The target is the Fic-like C-terminal domain-containing protein (Fic stands for filamentation induced by cAMP), or possibly one domain of it. The binding site spans helices and the adjoining strands and loops.

Target sequence: MDLLKNLTRESTLVELMADMGRTDRTKFRKNVLLPLIQDGLIELTIPDKPRSQHQRYRITPVGKKALEENHQ

The binder is an antibody Fv with a heavy chain (HC) and a light chain (LC).

Starting sequences: VH: QVQLQQPGTDLVKPGASVKLSCKASGYDITDYDPHWVKQRPGQGLEWIGNIWRIIRGINQNEKFKNKATLTVDKSSSTAYMHLSSLTSEDSAVYYCAIQLVRALYWGQGTTLTVSS VL: DIVMTQSQKFMSTSVGDRVSVTCKASQNLEKYLAWYQQKPGQSPKALIYSASRLASGVPDRFTGSGSGTDFTLTISDVQSEDLTEYFCEQYYSIKKTFGGGTKLEIK

Backbone model:
Amino acid sequence: MDLLKNLTRESTLVELMADMGRTDRTKFRKNVLLPLIQDGLIELTIPDKPRSQHQRYRITPVGKKALEENHQ
Amino acid sequence: QVQLQQPGTDLVKPGASVKLSCKASGYDITDYDPHWVKQRPGQGLEWIGNIWRIIRGINQNEKFKNKATLTVDKSSSTAYMHLSSLTSEDSAVYYCAIQLVRALYWGQGTTLTVSS
Amino acid sequence: DIVMTQSQKFMSTSVGDRVSVTCKASQNLEKYLAWYQQKPGQSPKALIYSASRLASGVPDRFTGSGSGTDFTLTISDVQSEDLTEYFCEQYYSIKKTFGGGTKLEIK
């Protein structure tokens, strides 16, 4: 949920890691990003190239709704 | 390779309950977000609900809130859907599915027949 | 609820033809629409996700187009194995809803 609150627009991996105070890229992808993607709360902008240097991450409509319900 | 195994058929009497199973192999079911879908001829496909893995929670179609109860058993890597107070309207094919990055992956479905 | 409408329940076509199946949503889905193929007695198989992206292992004769409320699945060079049923799914909301389906039949 904390990452969703910080994802107000499309963000790069580096931006998200900085926002979350994380430095290990591999662990961040595996332990933070991948689970949120699998729950349908965030998505890749370039899903066919998961490791693209141009990759960005954004909150989905489902993720936005889940965030709204958590704040209520 | 991910596989979802569901029993092919189940025959039950009106008024009874049934617990439909969906066993994952090739992965741990708790790593994915299980969904349940009902399919009847002429009624199309109806989403029943899902279980969120990370943020925890059960989302359920209001139509089924008093009909279906969704659970997951980590030790057996199996998702369950309990259907209560069965009637002929509950006769359908029930699919389990997992949300992959690129679409739902569907199990083979269980054909439930509710008949006296 | 987001209502998904496939206006044609049946369509006739021939092997080698180009055919388009349509799906209309009661509200803007952006791109959160998927297409599935379902053969008799089988579970659905994903063809298209995100309105226009091809699912893994799907032949490129299947294409998806549209956004918002109007979506199209196009099959170019129809093969005999394509003469089956197709339906759309919206995943814009957590409560998924599905089109009623379109069955392609031999002409």

Numbering is sequential along each chain, and residues without an HC or LC label belong to the target. All structures and binding outcomes here are predictions, with no experimental affinity measurements behind them.

Initially, HC residues 52–55 in CDR-H2 lie against Pro35, Asp39, Leu41 and their neighbours, while the LC meets Glu43, Pro47, Asp48, Pro61 and Val62. Each design is compared with its parent sequence, the best so far, and its substitutions carry forward only if it scores above that parent.

## Design 1

HC I55V with LC Y49H scores below the parent sequence. HC Ile55 rests against Met1 and Leu41, and the framework residue LC Tyr49 against Pro47. Smaller side chains may cover these nonpolar surfaces less well, although the variant has no reliable pose to confirm this.

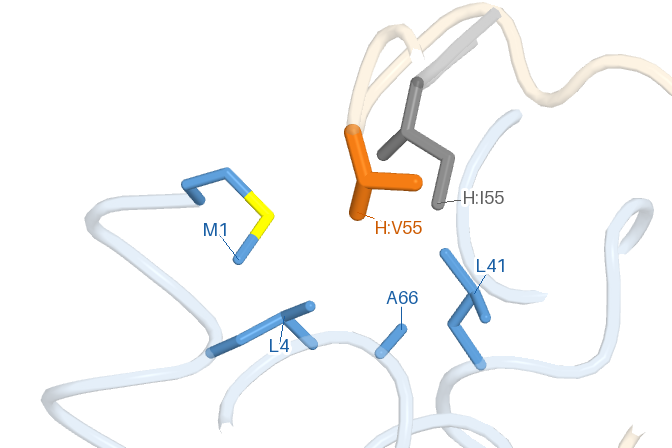
HC I55V is shown near Met1, Leu41 and Ala66, with the old side chain gray, the new one orange and target residues blue. The close-ups each come from a single predicted structure, whose polar contacts are dashed; the discussion ignores those that don't recur across predictions.

## Design 2

HC R53S with LC K31Y gives a predicted loss. HC Arg53 lies against Pro35 and hydrogen-bonds to Gln38, whereas LC Lys31 has no stable contact. Serine probably lacks arginine's reach, but the new contacts are uncertain and neither substitution is isolated.

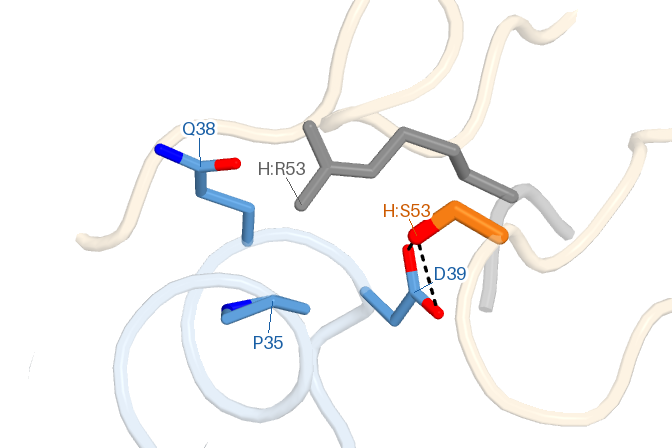
HC R53S is shown beside Pro35, Gln38 and Asp39.

## Design 3

Combining HC R102G with LC Y32L scores below the parent sequence. HC Arg102 in CDR-H3 only grazes Pro47 and Asp48, while LC Tyr32 in CDR-L1 hydrogen-bonds to Glu43 and leans on Pro61. Leucine cannot supply that bond and glycine may loosen its loop, though the variant's placement is unresolved.

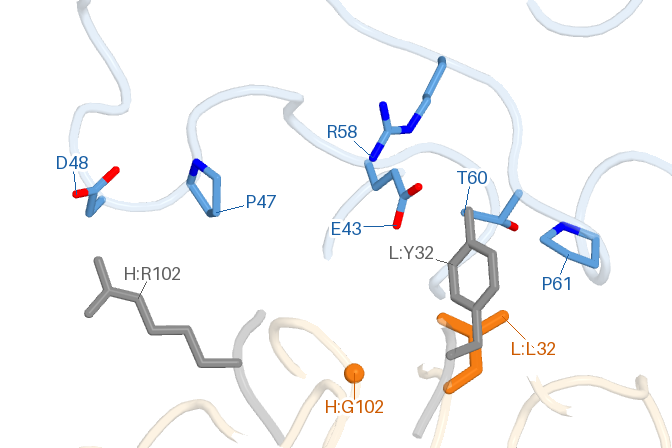
LC Y32L and HC R102G appear with Glu43, Pro47, Asp48 and Pro61.

## Design 4

LC Y32R/Y92T brings a predicted loss. Both tyrosines lie against Pro61, and aromatic rings generally suit proline surfaces. Arginine could in principle pair with Glu43, but apparently does not compensate for the missing rings; no dependable pose emerges.

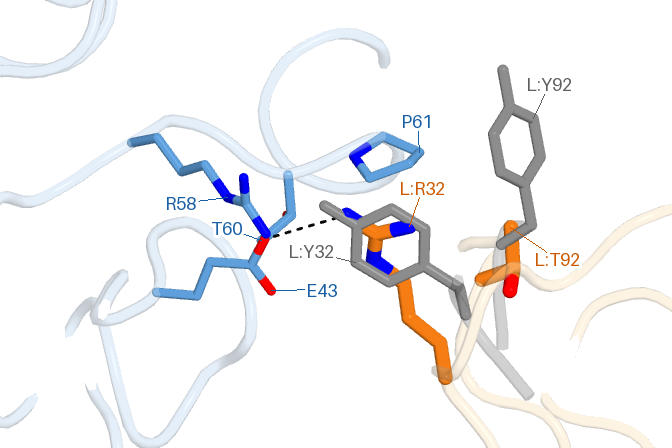
LC Y32R/Y92T is shown near Glu43, Arg58, Thr60 and Pro61.

## Design 5

HC I54V with LC K31W/Y49M/Y92Q scores below the parent sequence. The substitutions shorten a side chain facing Pro35 and Leu36, add bulk to CDR-L1, and remove the rings on Pro47 and Pro61. Lost aromatic packing is a plausible cause, but the complex is too uncertain to establish it.

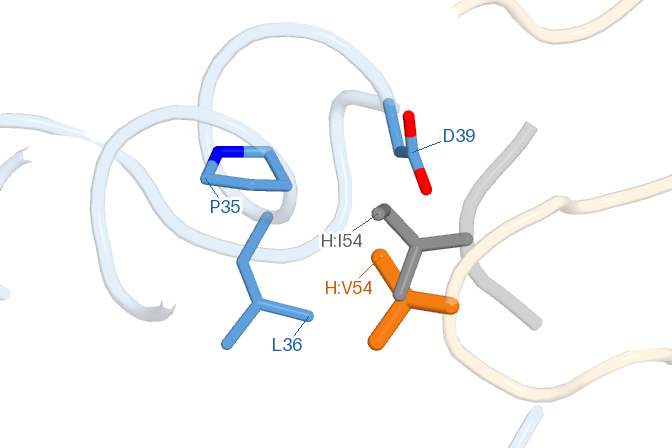
HC I54V is shown beside Pro35, Leu36 and Asp39.

## Design 6

For HC D31G/R53L, the result is a predicted loss. HC Asp31 only brushes Gln38, whereas HC Arg53 hydrogen-bonds to it. A leucine side chain cannot replace that bond, and glycine may make CDR-H1 more flexible. Neither explanation can be checked without a reliable pose.

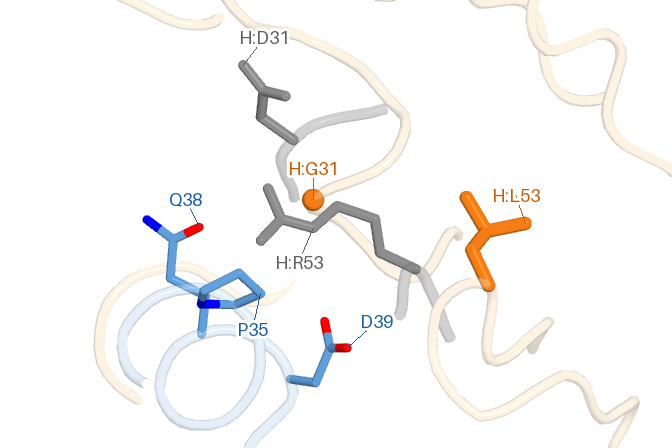
HC D31G/R53L appears with Pro35, Gln38 and Asp39.

## Design 7

HC Y32W/D33E scores below the parent sequence. HC Tyr32 sits at the edge of Gln38, and HC Asp33 lies near the similarly charged Asp39. Glutamate retains that charge and tryptophan adds bulk, so repulsion or crowding may contribute, although the new arrangement is undetermined.

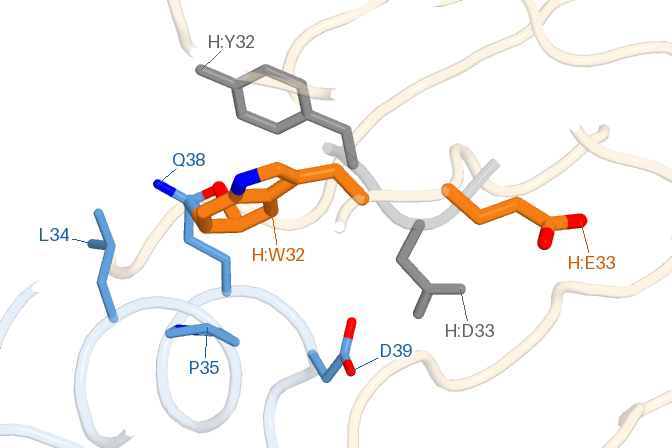
HC Y32W/D33E is shown near Leu34, Pro35, Gln38 and Asp39.

## Design 8

HC R102Q with LC R53Y gives a large predicted gain and becomes the parent sequence. HC Gln102 hydrogen-bonds to Glu43, where arginine made only glancing contact with Pro47 and Asp48. In CDR-L2, LC Tyr53 gives up the salt bridge to Asp48 but lies against both Pro47 and Asp48. Elsewhere, HC Asp33 now meets Asp39 and LC Ile94 meets Lys65. A closer overall fit may explain the gain, which belongs to the pair jointly.

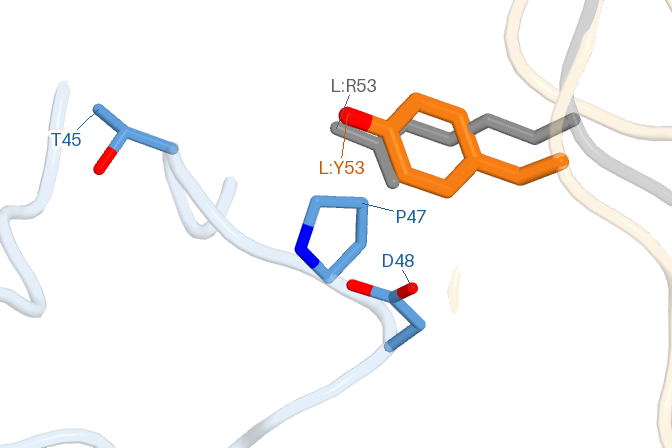
LC R53Y is shown beside Thr45, Pro47 and Asp48.

## Design 9

HC R53L/V101G with LC Y92P/S93G scores far below the new parent sequence. HC Arg53 and LC Tyr92 cover Pro35 and Pro61, respectively, while HC Val101 and LC Ser93 are peripheral. Besides disturbing this packing, the substitutions may reshape CDR-H3 and CDR-L3 through glycine and proline. The variant cannot be placed with confidence.

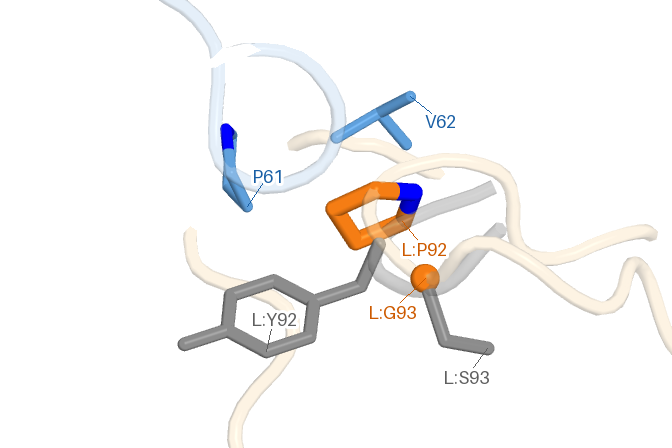
LC Y92P/S93G is laid onto the parent's pose near Pro61 and Val62.

## Design 10

HC D31G/R53Y with LC Y32G/Y92W produces a large predicted loss. Glycine removes the LC Tyr32 side chain that engages Glu43 and Pro61, while bulky rings replace the residues facing Pro35 and Pro61. A cavity alongside crowded neighbours is conceivable, but no trustworthy pose supports it.

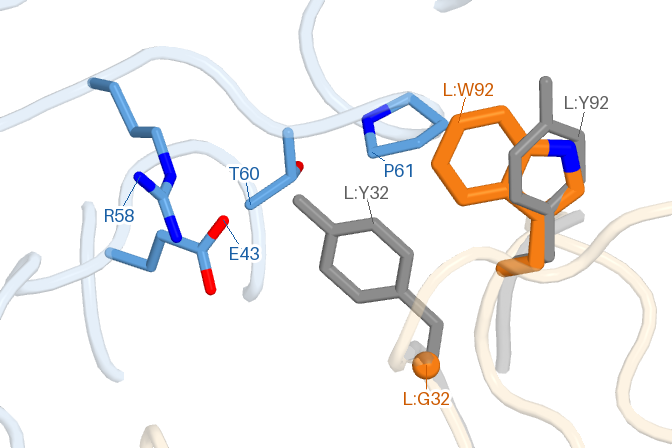
LC Y32G/Y92W is overlaid on the parent's pose with Glu43, Arg58, Thr60 and Pro61.

## Design 11

LC Y32N/Y53N scores far below the parent sequence. The tyrosines cover separate patches, one at Glu43 and Pro61, the other at Pro47 and Asp48. Although the new contacts are unknown, the result suggests that a short polar amide cannot replace a ring at one or both sites.

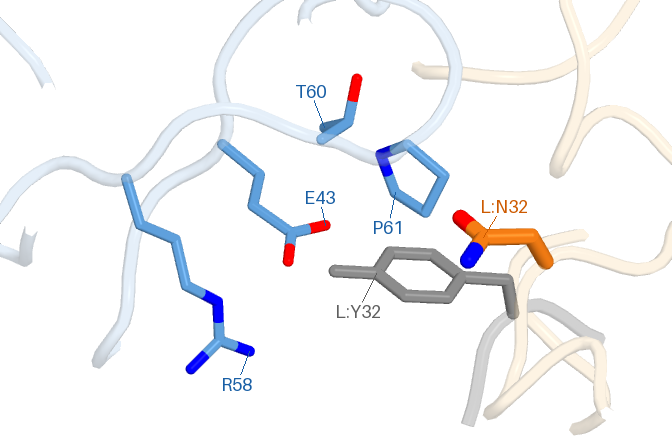
LC Y32N is shown near Glu43, Arg58, Thr60 and Pro61.

## Design 12

With HC Q102R and LC Y32S/Y91G/S93F, the predicted loss is large. HC Gln102 and LC Tyr32 both hydrogen-bond to Glu43, whereas LC Tyr91 and LC Ser93 merely skim Val62. Disruption around Glu43 is a reasonable inference, but the pose is uncertain and changes in CDR-L3 may also matter.

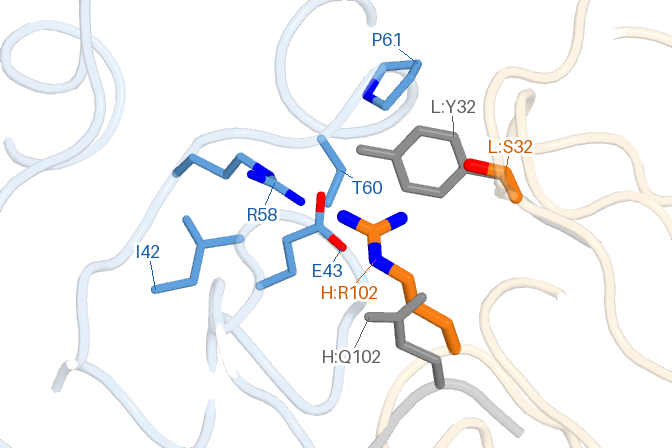
HC Q102R and LC Y32S are laid onto the parent's pose near Ile42, Glu43, Arg58 and Pro61.

## Design 13

HC I54V/L100Q scores above the parent sequence and is carried forward. HC Val54 keeps isoleucine's packing against Pro35 and Leu36 and its backbone hydrogen bond to Asp39, and also sits against Asp39. HC Leu100 only grazes Gln38, and its glutamine replacement has no persistent contact. Valine may let CDR-H2 settle closer, but it also occurs in the lower-scoring Design 5 and cannot take sole credit.

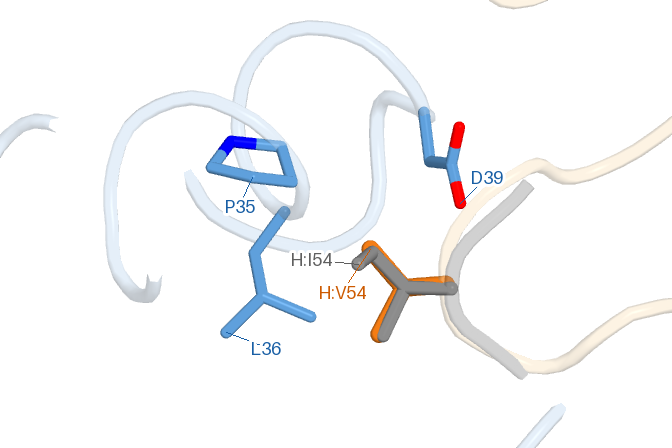
HC I54V appears with Pro35, Leu36 and Asp39.

## Design 14

HC I55F with LC K31Y scores about level with the parent sequence, which is retained. HC Phe55 still covers Met1 and Leu41 and reaches Ala66 and Asn70, but loses packing and a backbone hydrogen bond with His71.

In this parent, LC Lys31 forms a salt bridge with Glu43 while lying near the positive Arg58. Tyrosine instead hydrogen-bonds to both and rests on Glu43, and LC Tyr32 gains contact with Thr60. These exchanges may roughly cancel.

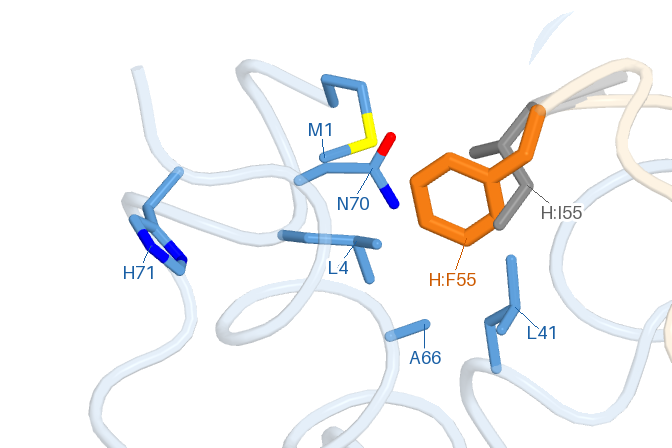
HC I55F is shown among Met1, Leu41, Ala66, Asn70 and His71.

## Design 15

HC W52Y/R53N leads to a large predicted loss. HC Tyr52 still contacts Asp39 and Leu41, but trades Ala66 for Val62 and loses tryptophan's hydrogen bond to the Asp39 backbone. HC Asn53 keeps its own backbone bond to Asp39 but no longer reaches Pro35 or Gln38. HC Ile55 also loses Leu41, suggesting that the smaller side chains loosen the fit across CDR-H2.

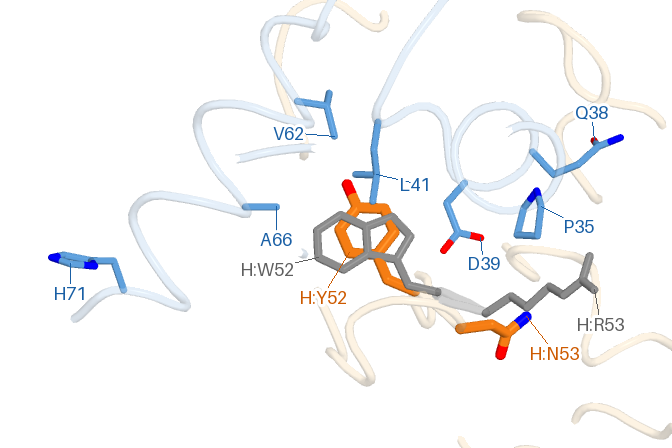
HC W52Y/R53N is shown with Pro35, Gln38, Asp39, Leu41, Val62 and Ala66.

## Design 16

HC Y32L/W52N/I58Q/Q99S scores far below the parent sequence. HC Asn52 contacts only Asp39, losing the bond to its backbone and the packing against Leu41 and Ala66. HC Leu32 scarcely reaches Gln38, against which tyrosine rests. HC position 58 still makes no stable contact and HC position 99 remains marginal, so the missing rings offer the likeliest explanation.

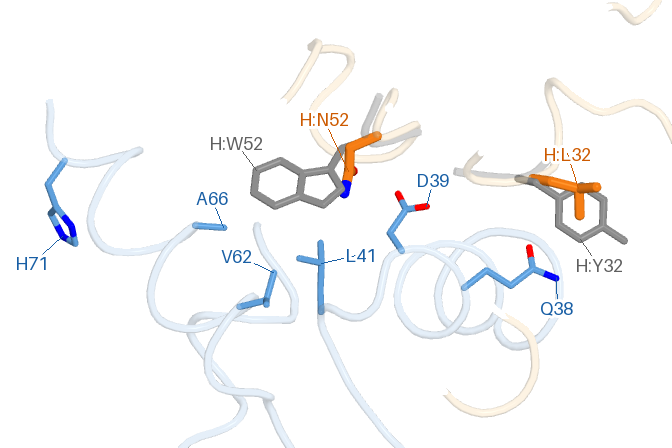
HC Y32L/W52N appears near Gln38, Asp39, Leu41 and Ala66.

## Design 17

LC Y49L/Y92H gives a large predicted loss. LC Leu49 loses tyrosine's contact with Pro47, whereas LC His92 remains against Pro61. Uncovering Pro47 may therefore be costly, although the smaller, more polar histidine ring could contribute.

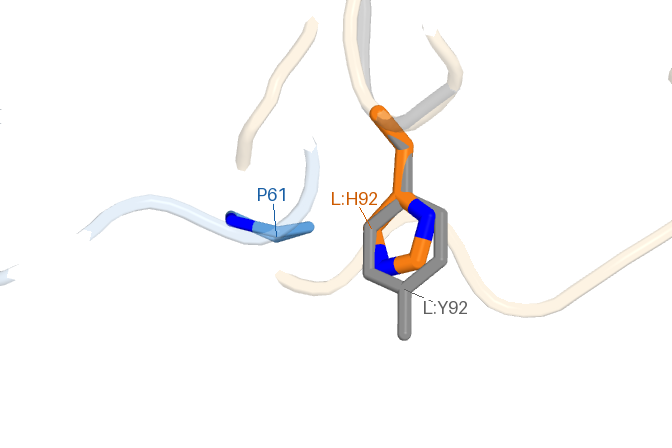
LC Y92H is shown beside Pro61.

## Design 18

HC Y32F/I55F with LC K31Y/Y91N scores above the parent sequence and is kept. As in Design 14, HC Phe55 exchanges His71 for Ala66 and Asn70, and LC Tyr31 hydrogen-bonds to Glu43 and Arg58. That pair alone is neutral, so the predicted gain appears to depend on HC Y32F, LC Y91N or both.

Their direct contacts do not explain it: HC Phe32 loses steady contact with Gln38, and LC Asn91 still only skims Val62. Elsewhere, HC Asp33 no longer lies against the like-charged Asp39, HC Thr30 meets Leu34, and HC Arg53 settles against Gln38 and Asp39. Reduced repulsion and closer packing may outweigh the loss of the hydrogen bond from HC Trp52 to the Asp39 backbone.

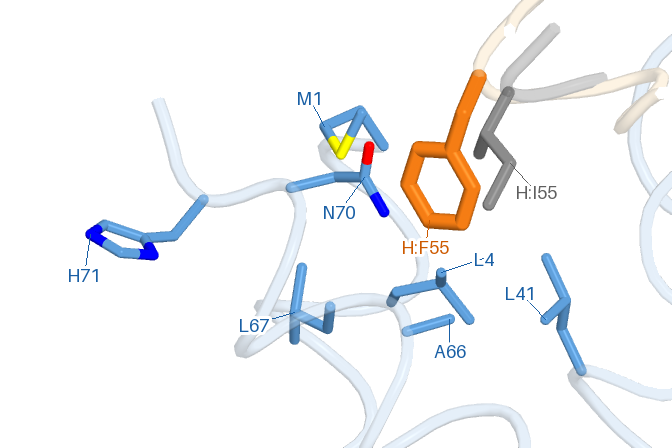
HC I55F is shown among Met1, Leu41, Ala66, Leu67, Asn70 and His71.

## The resulting interface

Design 18 is the best overall, scoring far above the starting sequence with a confidently predicted interface. It carries HC Y32F/I54V/I55F/L100Q/R102Q and LC K31Y/R53Y/Y91N.

Final sequences: VH: QVQLQQPGTDLVKPGASVKLSCKASGYDITDFDPHWVKQRPGQGLEWIGNIWRVFRGINQNEKFKNKATLTVDKSSSTAYMHLSSLTSEDSAVYYCAIQQVQALYWGQGTTLTVSS VL: DIVMTQSQKFMSTSVGDRVSVTCKASQNLEYYLAWYQQKPGQSPKALIYSASYLASGVPDRFTGSGSGTDFTLTISDVQSEDLTEYFCEQNYSIKKTFGGGTKLEIK

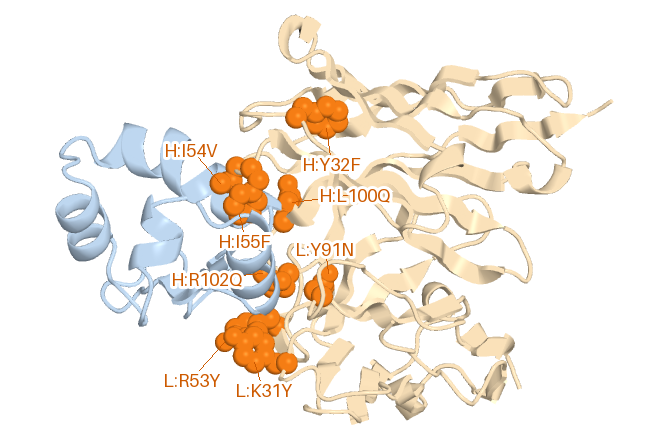
The final complex shows the target in pale blue, the binder in pale orange and side chains that differ from the start as orange spheres.

Because the substitutions come in groups, preferences at individual positions remain inferences. On the HC, the predictions favor a closely fitted CDR-H2: a large aromatic at HC 52 over Asp39, Leu41 and Ala66, and arginine at HC 53 to cover Pro35, hydrogen-bond to Gln38 and form a salt bridge with Asp39. A compact branched side chain suits HC 54 against Pro35 and Leu36, and a larger hydrophobic one suits HC 55 against Met1 and Leu41.

On the LC, the predictions favor tyrosines, with LC 49 and 53 covering Pro47, and LC 32 and 92 covering Pro61. LC Tyr32 also hydrogen-bonds to Glu43, and a tyrosine at LC 31 can bridge Glu43 and Arg58. They argue against replacing the proline-facing rings or HC Trp52 with smaller side chains, removing HC Arg53, introducing glycine or proline into the binding loops and, more tentatively, holding a negative charge beside Asp39.